User: The target is elongation factor 1-beta from Thermoplasma, possibly a single domain of it.

Target sequence: MADVLVSFKLLPSDSDVDTSVMESEVKEKLNGVCKINNIEEKDIGFGLKYIHLEVIVEDKEGEVDRIEKVLSMVKGVGEINTENVSLI

Starting nanobody: EVQLVESGGGLVQPGGSLRLSCAASGSDILPLFEAWYRQAPGKGRELVAGINIYGIITYADSVKGRFTISRDNAKNTLYLQMNSLRPEDTAVYYCAFNVYVYTIGQFGNYWGQGTLVTVSS

Structure prediction before any mutation:
């Protein structure tokens, strides 16, 4: 099966979460779980930031859900929005 | 589609009060920032008050202590209580929502049509 590129937007759980720390925690938690294609902090404005995350996983049932579950366990991660799923 | 409808504008004398409402309807959204803006004749649109997803509130200096922003998430309604109104508060007031729209996976910025507030003796 081909690999899949999956994109996420990760919003902090509250206003006092440091997004640079959250980014480091995401990298650490995904180590050995999947390959990170890109991770960067984005500014929405209004005092709000989010993390744009792209990962590469196998194109098989349940892989996106597995990654979402891992992300939900990262301290400071609140809303997780899965957006693009692309074959590569 | 996301629709915002303002109400509560009108003519009031200086020192009076008005309460603006903004009812949101339409698509499944995550509101990130909900705000009131105003535009006086011959001027640009300016932020009056805003509240973000975490409940952090911002007011323009010119309205602090006189205006109160609030929201009722159960009714999808944003409010602006305007007290001690002055002639310089005369403007068209707009509500605006910056949101994440789940159905298209994108951020969006939506505006109401505006409600006129006139403060005149």
């Amino acid at each position: 099966m081909a690999d899949v590129l999956v994109s996420f937007k990760l919003l902090p759980s509250d206003s006092d979460v440091d997004t640079s720390v959250m980014e480091s925690e995401v990298k650490e938690k995904l180590n050995g779980v999947c390959k990170i294609n890109n991770i960067e902090e984005k500014d929405i404005g209004f005092g709000l930031k989010y993390i744009h995350l792209e990962v590469i996983v196998e194109d098989k049932e349940g892989e996106v859900d597995r990654i979402e579950k891992v992300l939900s366990m990262v301290k400071g991660v609140g809303e997780i929005n899965t957006e693009n799923v692309s074959l590569i | 589609e996301v629709q915002l409808v303002e109400s509560g504008g009108g003519l009031v004398q200086p020192g009076g009060s008005l309460r603006l409402s903004c009812a949101a309807s339409g698509s499944d959204i995550l509101p990130l920032f909900e705000a009131w803006y105003r535009q006086a004749p011959g001027k640009g649109r300016e932020l009056v008050a805003g509240i973000n997803i975490y409940g952090i509130i911002t007011y323009a200096d010119s309205v602090k202590g006189r205006f109160t922003i609030s929201r009722d998430n159960a009714k999808n309604t944003l409010y602006l209580q305007m007290n001690s109104l002055r002639p310089e508060d005369t403007a068209v007031y707009y509500c605006a929502f910056n949101v994440y729209v789940y159905t298209i996976g994108q951020f969006g910025n939506y505006w109401g049509q505006g409600t006129l507030v006139t403060v005149s003796s």

Model: All structures and verdicts here are computed, and none has been checked by experiment.

User: Numbering straight along each chain, the first round mutates nanobody phenylalanine 33 to tyrosine and isoleucine 56 to valine. What happens?

Model: The pair comes out level in the prediction, so the starting design stays. Either ring at 33, in CDR1, rests against target Phe46, and either side chain at 56, in CDR2, only grazes target Ser15.

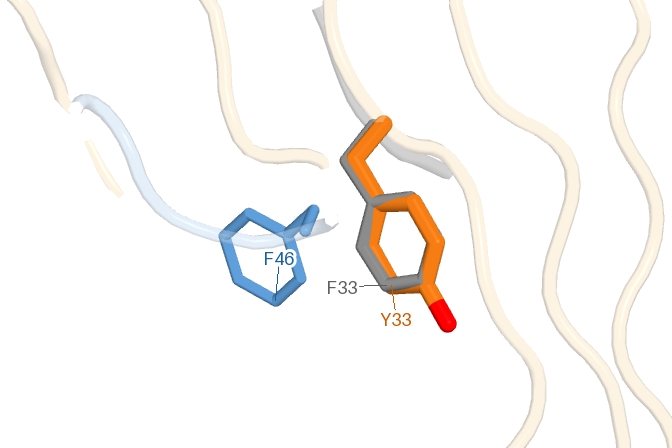
Phenylalanine 33 to tyrosine beside target Phe46, with the old side chain gray, the new one orange and the target blue. Dashes in these pictures mark polar contacts in a single prediction; the text counts only contacts that most of the models share.

User: What about isoleucine 53 to methionine with glycine 105 to serine?

Model: This comes out ahead in the prediction and becomes the best design so far. In CDR2, the longer, flexible Met53 keeps contact with target Leu48 and also reaches Leu11. In CDR3, Ser105 packs against target Glu83, which glycine only brushed. Either could explain the gain.

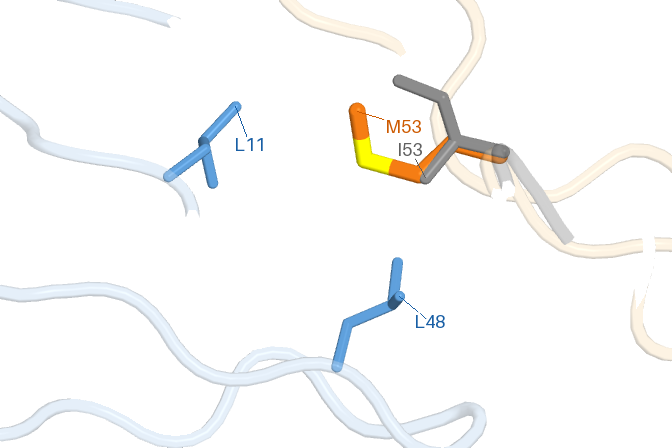
Isoleucine 53 to methionine, with target Leu11 and Leu48.

User: Building on that, asparagine 52 to alanine and tyrosine 100 to tryptophan?

Model: They come out far behind in the prediction, with no reliable pose. Asn52 had hydrogen-bonded to the backbone of target Phe46, and Tyr100, in CDR3, to target Glu83. Losing either bond, or accommodating tryptophan's bulk, may be responsible.

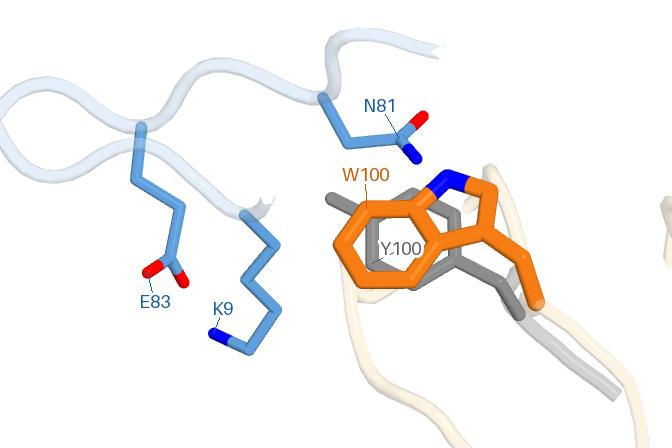
Tyrosine 100 to tryptophan, with target Lys9, Asn81 and Glu83.

User: And tyrosine 100 to glutamine with tyrosine 102 to asparagine?

Model: That design falls behind in the prediction. The smaller amides give up the tyrosines' hydrogen bonds to target Glu83 and Glu79, and Gln100 no longer rests on Asn81. The nanobody shifts, losing packing against target Ile44 and Phe46.

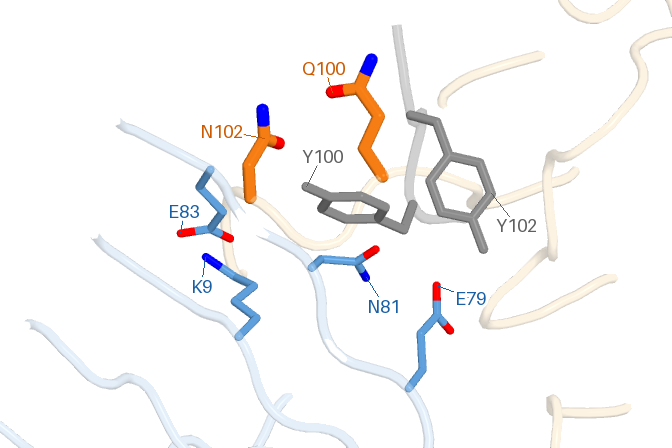
Tyrosine 100 to glutamine and tyrosine 102 to asparagine, with target Lys9, Glu79, Asn81 and Glu83.

User: How do threonine 58 to phenylalanine and tyrosine 100 to leucine fare?

Model: They come out ahead in the prediction, and both are carried forward. Phe58 reaches target Phe46, where threonine had no stable contact. Leu100 gives up the bond to target Glu83 but packs against Lys9 and Asn81, while nanobody Ser105 gains hydrogen bonds to Lys9. Leucine may let CDR3 settle more snugly, though the new aromatic contact could matter too.

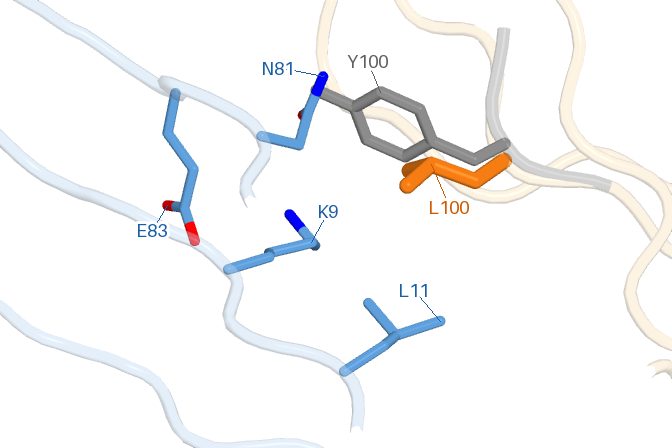
Tyrosine 100 to leucine, with target Lys9, Leu11, Asn81 and Glu83.

User: Next, tyrosine 54 to arginine and tyrosine 102 to tryptophan?

Model: The prediction puts this far behind and finds no dependable pose. Tyr54 had hydrogen-bonded to the backbone of target Pro12 and nestled against Pro12, Asp14, Ser15 and Leu48. Arginine may not replace that fit, despite the nearby acid. Tyr102's bond to target Glu79 is also removed.

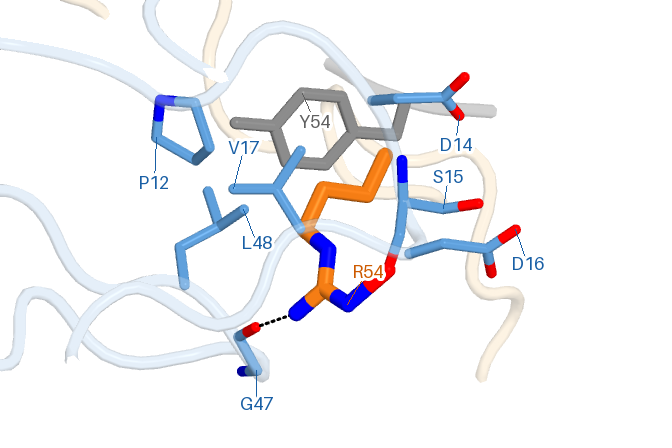
Tyrosine 54 to arginine, with target Pro12, Asp14, Ser15 and Leu48.

User: What do leucine 32 to tryptophan and phenylalanine 107 to glutamate do?

Model: They land far behind in the prediction, and the pose moves. Trp32, in CDR1, adds target Leu48 to its Ile44 contact, but Glu107, in CDR3, leaves the patch of target Lys9, Ile44 and Tyr50. That surface probably suits a ring better than a charge.

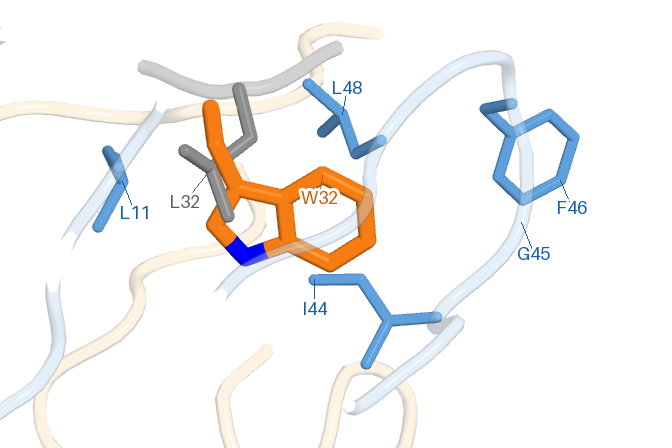
Leucine 32 to tryptophan, with target Leu11, Ile44, Phe46 and Leu48.

User: Phenylalanine 58 to isoleucine, plus asparagine 98 to phenylalanine?

Model: The prediction is about even, so neither mutation is kept. Ile58 loses target Phe46, while Phe98, in CDR3, touches it as asparagine did. Packing against target Ile44 and Glu79 also thins. Gains and losses might be cancelling.

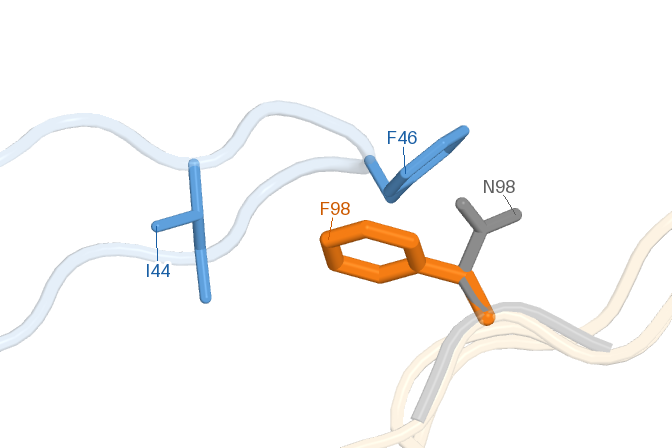
Asparagine 98 to phenylalanine, with target Ile44 and Phe46.

User: And phenylalanine 58 to valine with phenylalanine 107 to leucine?

Model: These come out behind in the prediction. Val58 misses target Phe46, and Leu107 has no lasting hold on target Lys9, Ile44 or Tyr50. Both remain hydrophobic, which suggests that reach and shape matter too.

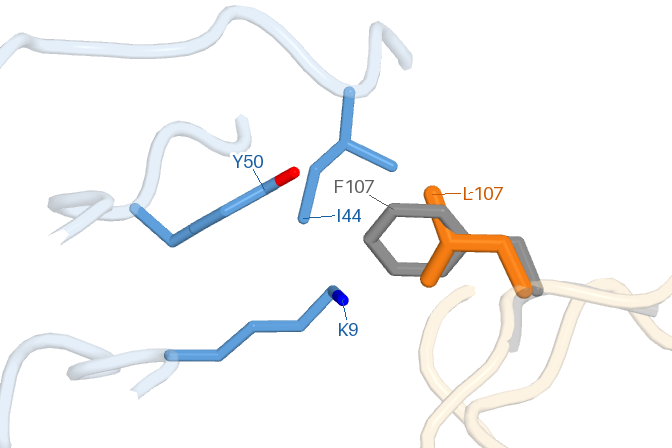
Phenylalanine 107 to leucine, with target Lys9, Ile44 and Tyr50.

User: How about isoleucine 29 to valine and asparagine 98 to leucine?

Model: This pair comes out ahead in the prediction, giving a new best design so far. Position 29, in CDR1, makes no consistent target contact either way. Leu98 lies against target Phe46, plausibly a better partner for that ring than polar asparagine. The contacts alone don't explain the gain, since some packing on target Ile44 and a bond to Lys9 disappear.

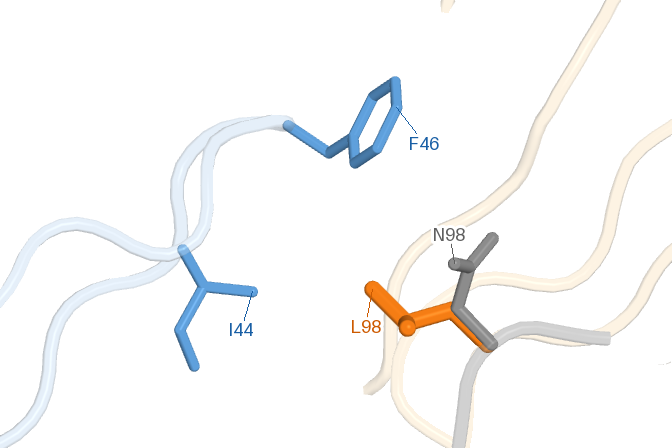
Asparagine 98 to leucine, with target Ile44 and Phe46.

User: From there, asparagine 52 to aspartate and leucine 100 to isoleucine?

Model: Modest as they look, they come out far behind in the prediction. Asp52 still touches target Leu48 but loses the bond to the Phe46 backbone, perhaps because aspartate's side chain cannot donate a hydrogen bond. Ile100, branched closer to the backbone, only skims target Lys9 and Asn81.

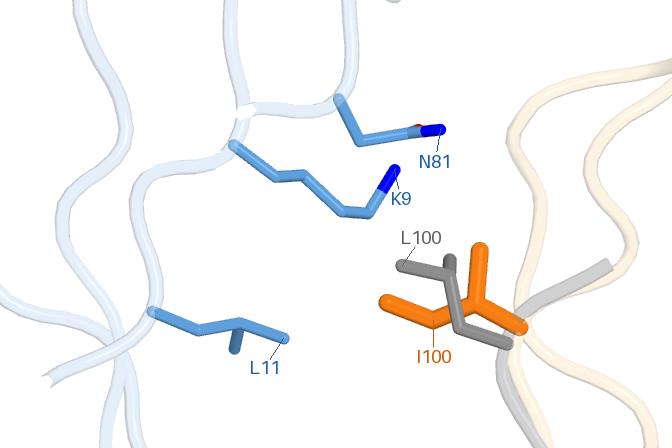
Leucine 100 to isoleucine, with target Lys9, Leu11 and Asn81.

User: What about leucine 32 to aspartate and leucine 100 to aspartate?

Model: The result trails far behind in the prediction. Asp32 barely reaches target Leu48, and Asp100 lets go of target Lys9 and Asn81, forming no salt bridge with the lysine. The nanobody shifts, possibly because charges are costly to bury here.

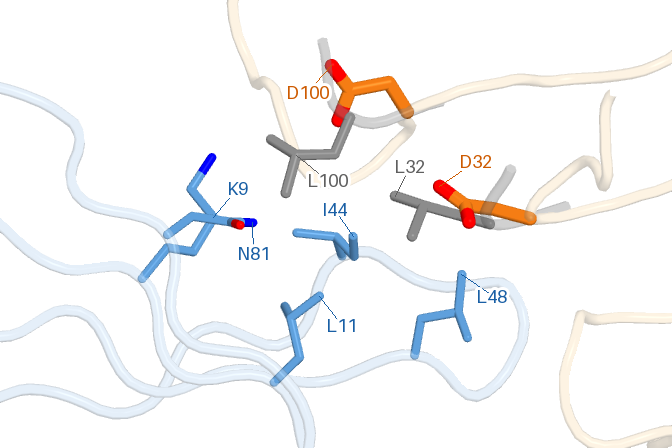
Leucine 32 to aspartate and leucine 100 to aspartate, with target Lys9, Leu11, Ile44, Leu48 and Asn81.

User: Methionine 53 to tryptophan, together with tyrosine 102 to arginine?

Model: They come out behind in the prediction. Arg102 keeps the backbone hydrogen bond that Tyr102 now makes to target Asn81 and adds a salt bridge with Glu79. Trp53 retains target Leu11 but loses Leu48, which may outweigh the new charge pair.

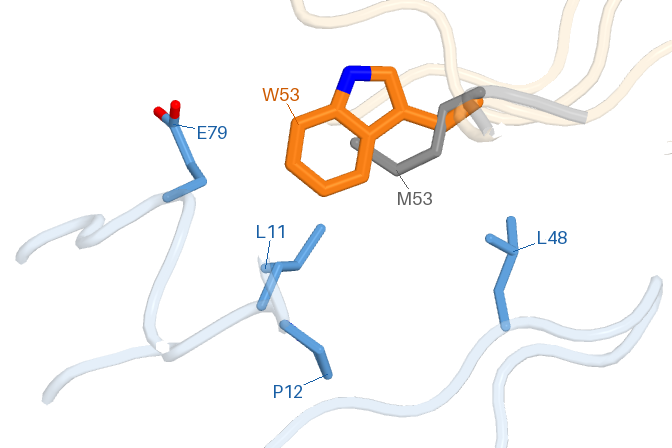
Methionine 53 to tryptophan, with target Leu11, Pro12, Leu48 and Glu79.

User: And asparagine 52 to arginine with serine 105 to glutamate?

Model: The prediction leaves this far behind, without a trustworthy pose. Asn52's bond to target Phe46 goes, and Ser105, which bonded to target Lys9 and Asn81, becomes a longer acid beside target Glu83. Crowding or repulsion could be the cause.

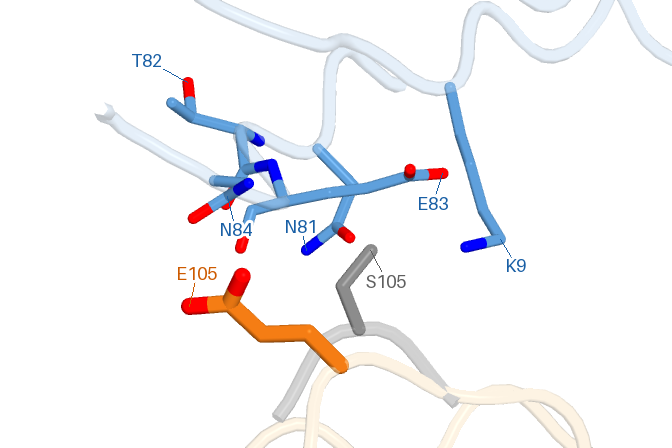
Serine 105 to glutamate, with target Lys9, Asn81, Thr82 and Glu83.

User: What follows from tyrosine 102 to alanine and phenylalanine 107 to tyrosine?

Model: The design drops behind in the prediction. CDR3 appears to rearrange: Ala102 moves from target Asn81 to Lys9 and Glu83, and nanobody Ile104 takes over the Lys9, Ile44 and Tyr50 patch that Tyr107 vacates. Nanobody Ser105 loses its hydrogen bonds to Lys9 and Asn81.

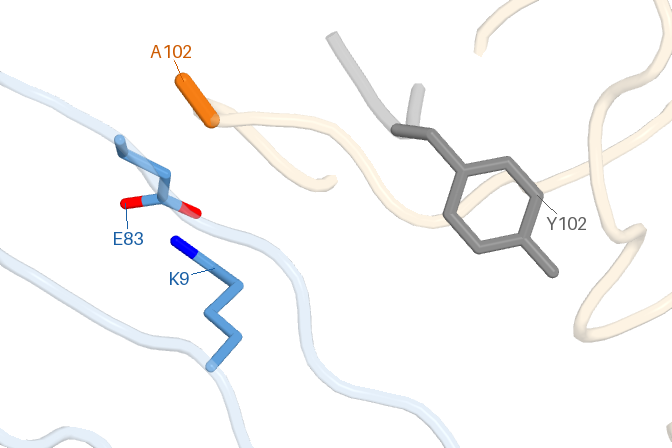
Tyrosine 102 to alanine, with target Lys9 and Glu83 and the old binder laid onto the new pose.

User: Leucine 32 to isoleucine and leucine 100 to tyrosine?

Model: These come out far behind in the prediction. Ile32 packs against target Ile44, but the restored Tyr100 holds only Asn81, missing Lys9. Nanobody Tyr102 and Ser105 lose backbone bonds to the target, consistent with leucine fitting this loop better.

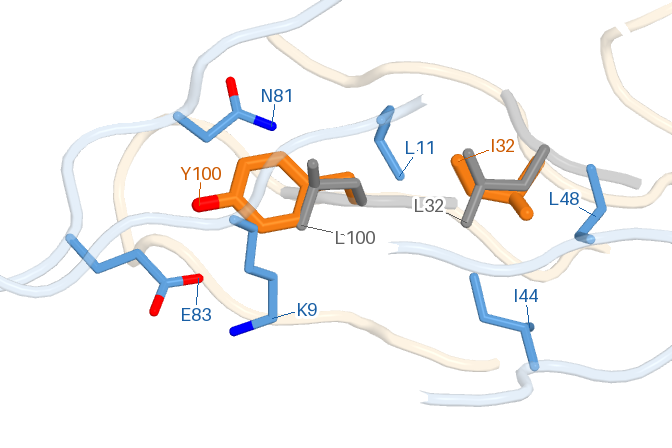
Leucine 100 to tyrosine and leucine 32 to isoleucine, with target Lys9, Ile44, Asn81 and Glu83.

User: And phenylalanine 33 to valine with serine 105 to histidine?

Model: This comes out behind in the prediction. Val33 still touches target Phe46, and His105 keeps serine's contacts while adding a bond to the backbone of target Thr82. However, nanobody Leu98 loses Phe46 and Leu100 loses Lys9, so the local gain may cost packing elsewhere.

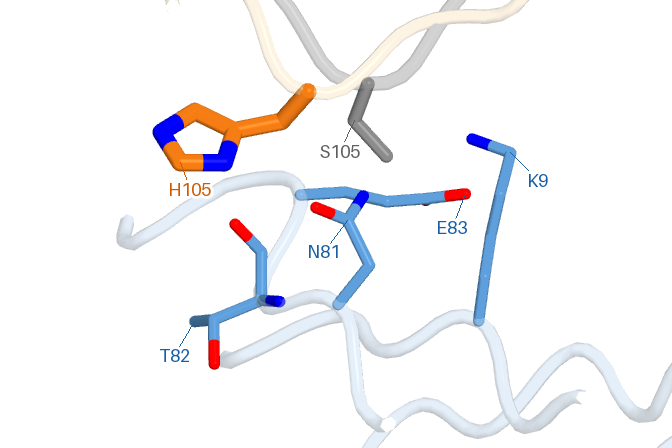
Serine 105 to histidine, with target Lys9, Asn81, Thr82 and Glu83.

User: Which design is best overall, and what does this target want?

Model: The design from round ten, which comes out far ahead of the start in the prediction and has a confidently modelled interface. It carries Val29, Met53, Phe58, Leu98, Leu100 and Ser105.

Final nanobody: EVQLVESGGGLVQPGGSLRLSCAASGSDVLPLFEAWYRQAPGKGRELVAGINMYGIIFYADSVKGRFTISRDNAKNTLYLQMNSLRPEDTAVYYCAFLVLVYTISQFGNYWGQGTLVTVSS

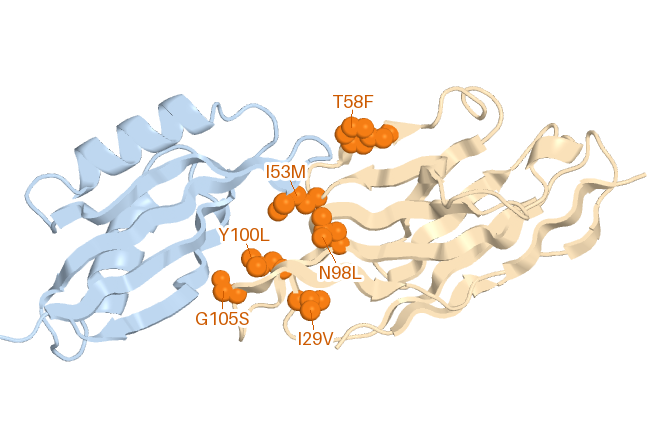
The final complex, with the target pale blue, the binder pale orange and side chains that differ from the start as orange spheres.

Mutations came in pairs, so each position's role is an inference. The predictions favor surrounding target Phe46 with nonpolar side chains, here nanobody Phe33, Phe58 and Leu98, while Asn52 bonds to its backbone. They favor a flexible methionine at 53 spanning target Leu11 and Leu48, and tyrosine at 54 against the Pro12 to Ser15 stretch.

In CDR3, they favor leucine at 100 against target Lys9 and Asn81, a small polar serine at 105 bonding to those residues, and phenylalanine at 107 covering target Lys9, Ile44 and Tyr50. Nanobody Tyr102 adds a backbone bond to target Asn81.

They disfavor designs that replace nanobody Asn52 or Phe107, enlarge Leu100, or put charges at 32, 54, 100 or 105. An added salt bridge or hydrogen bond does not rescue a design that gives up packing elsewhere.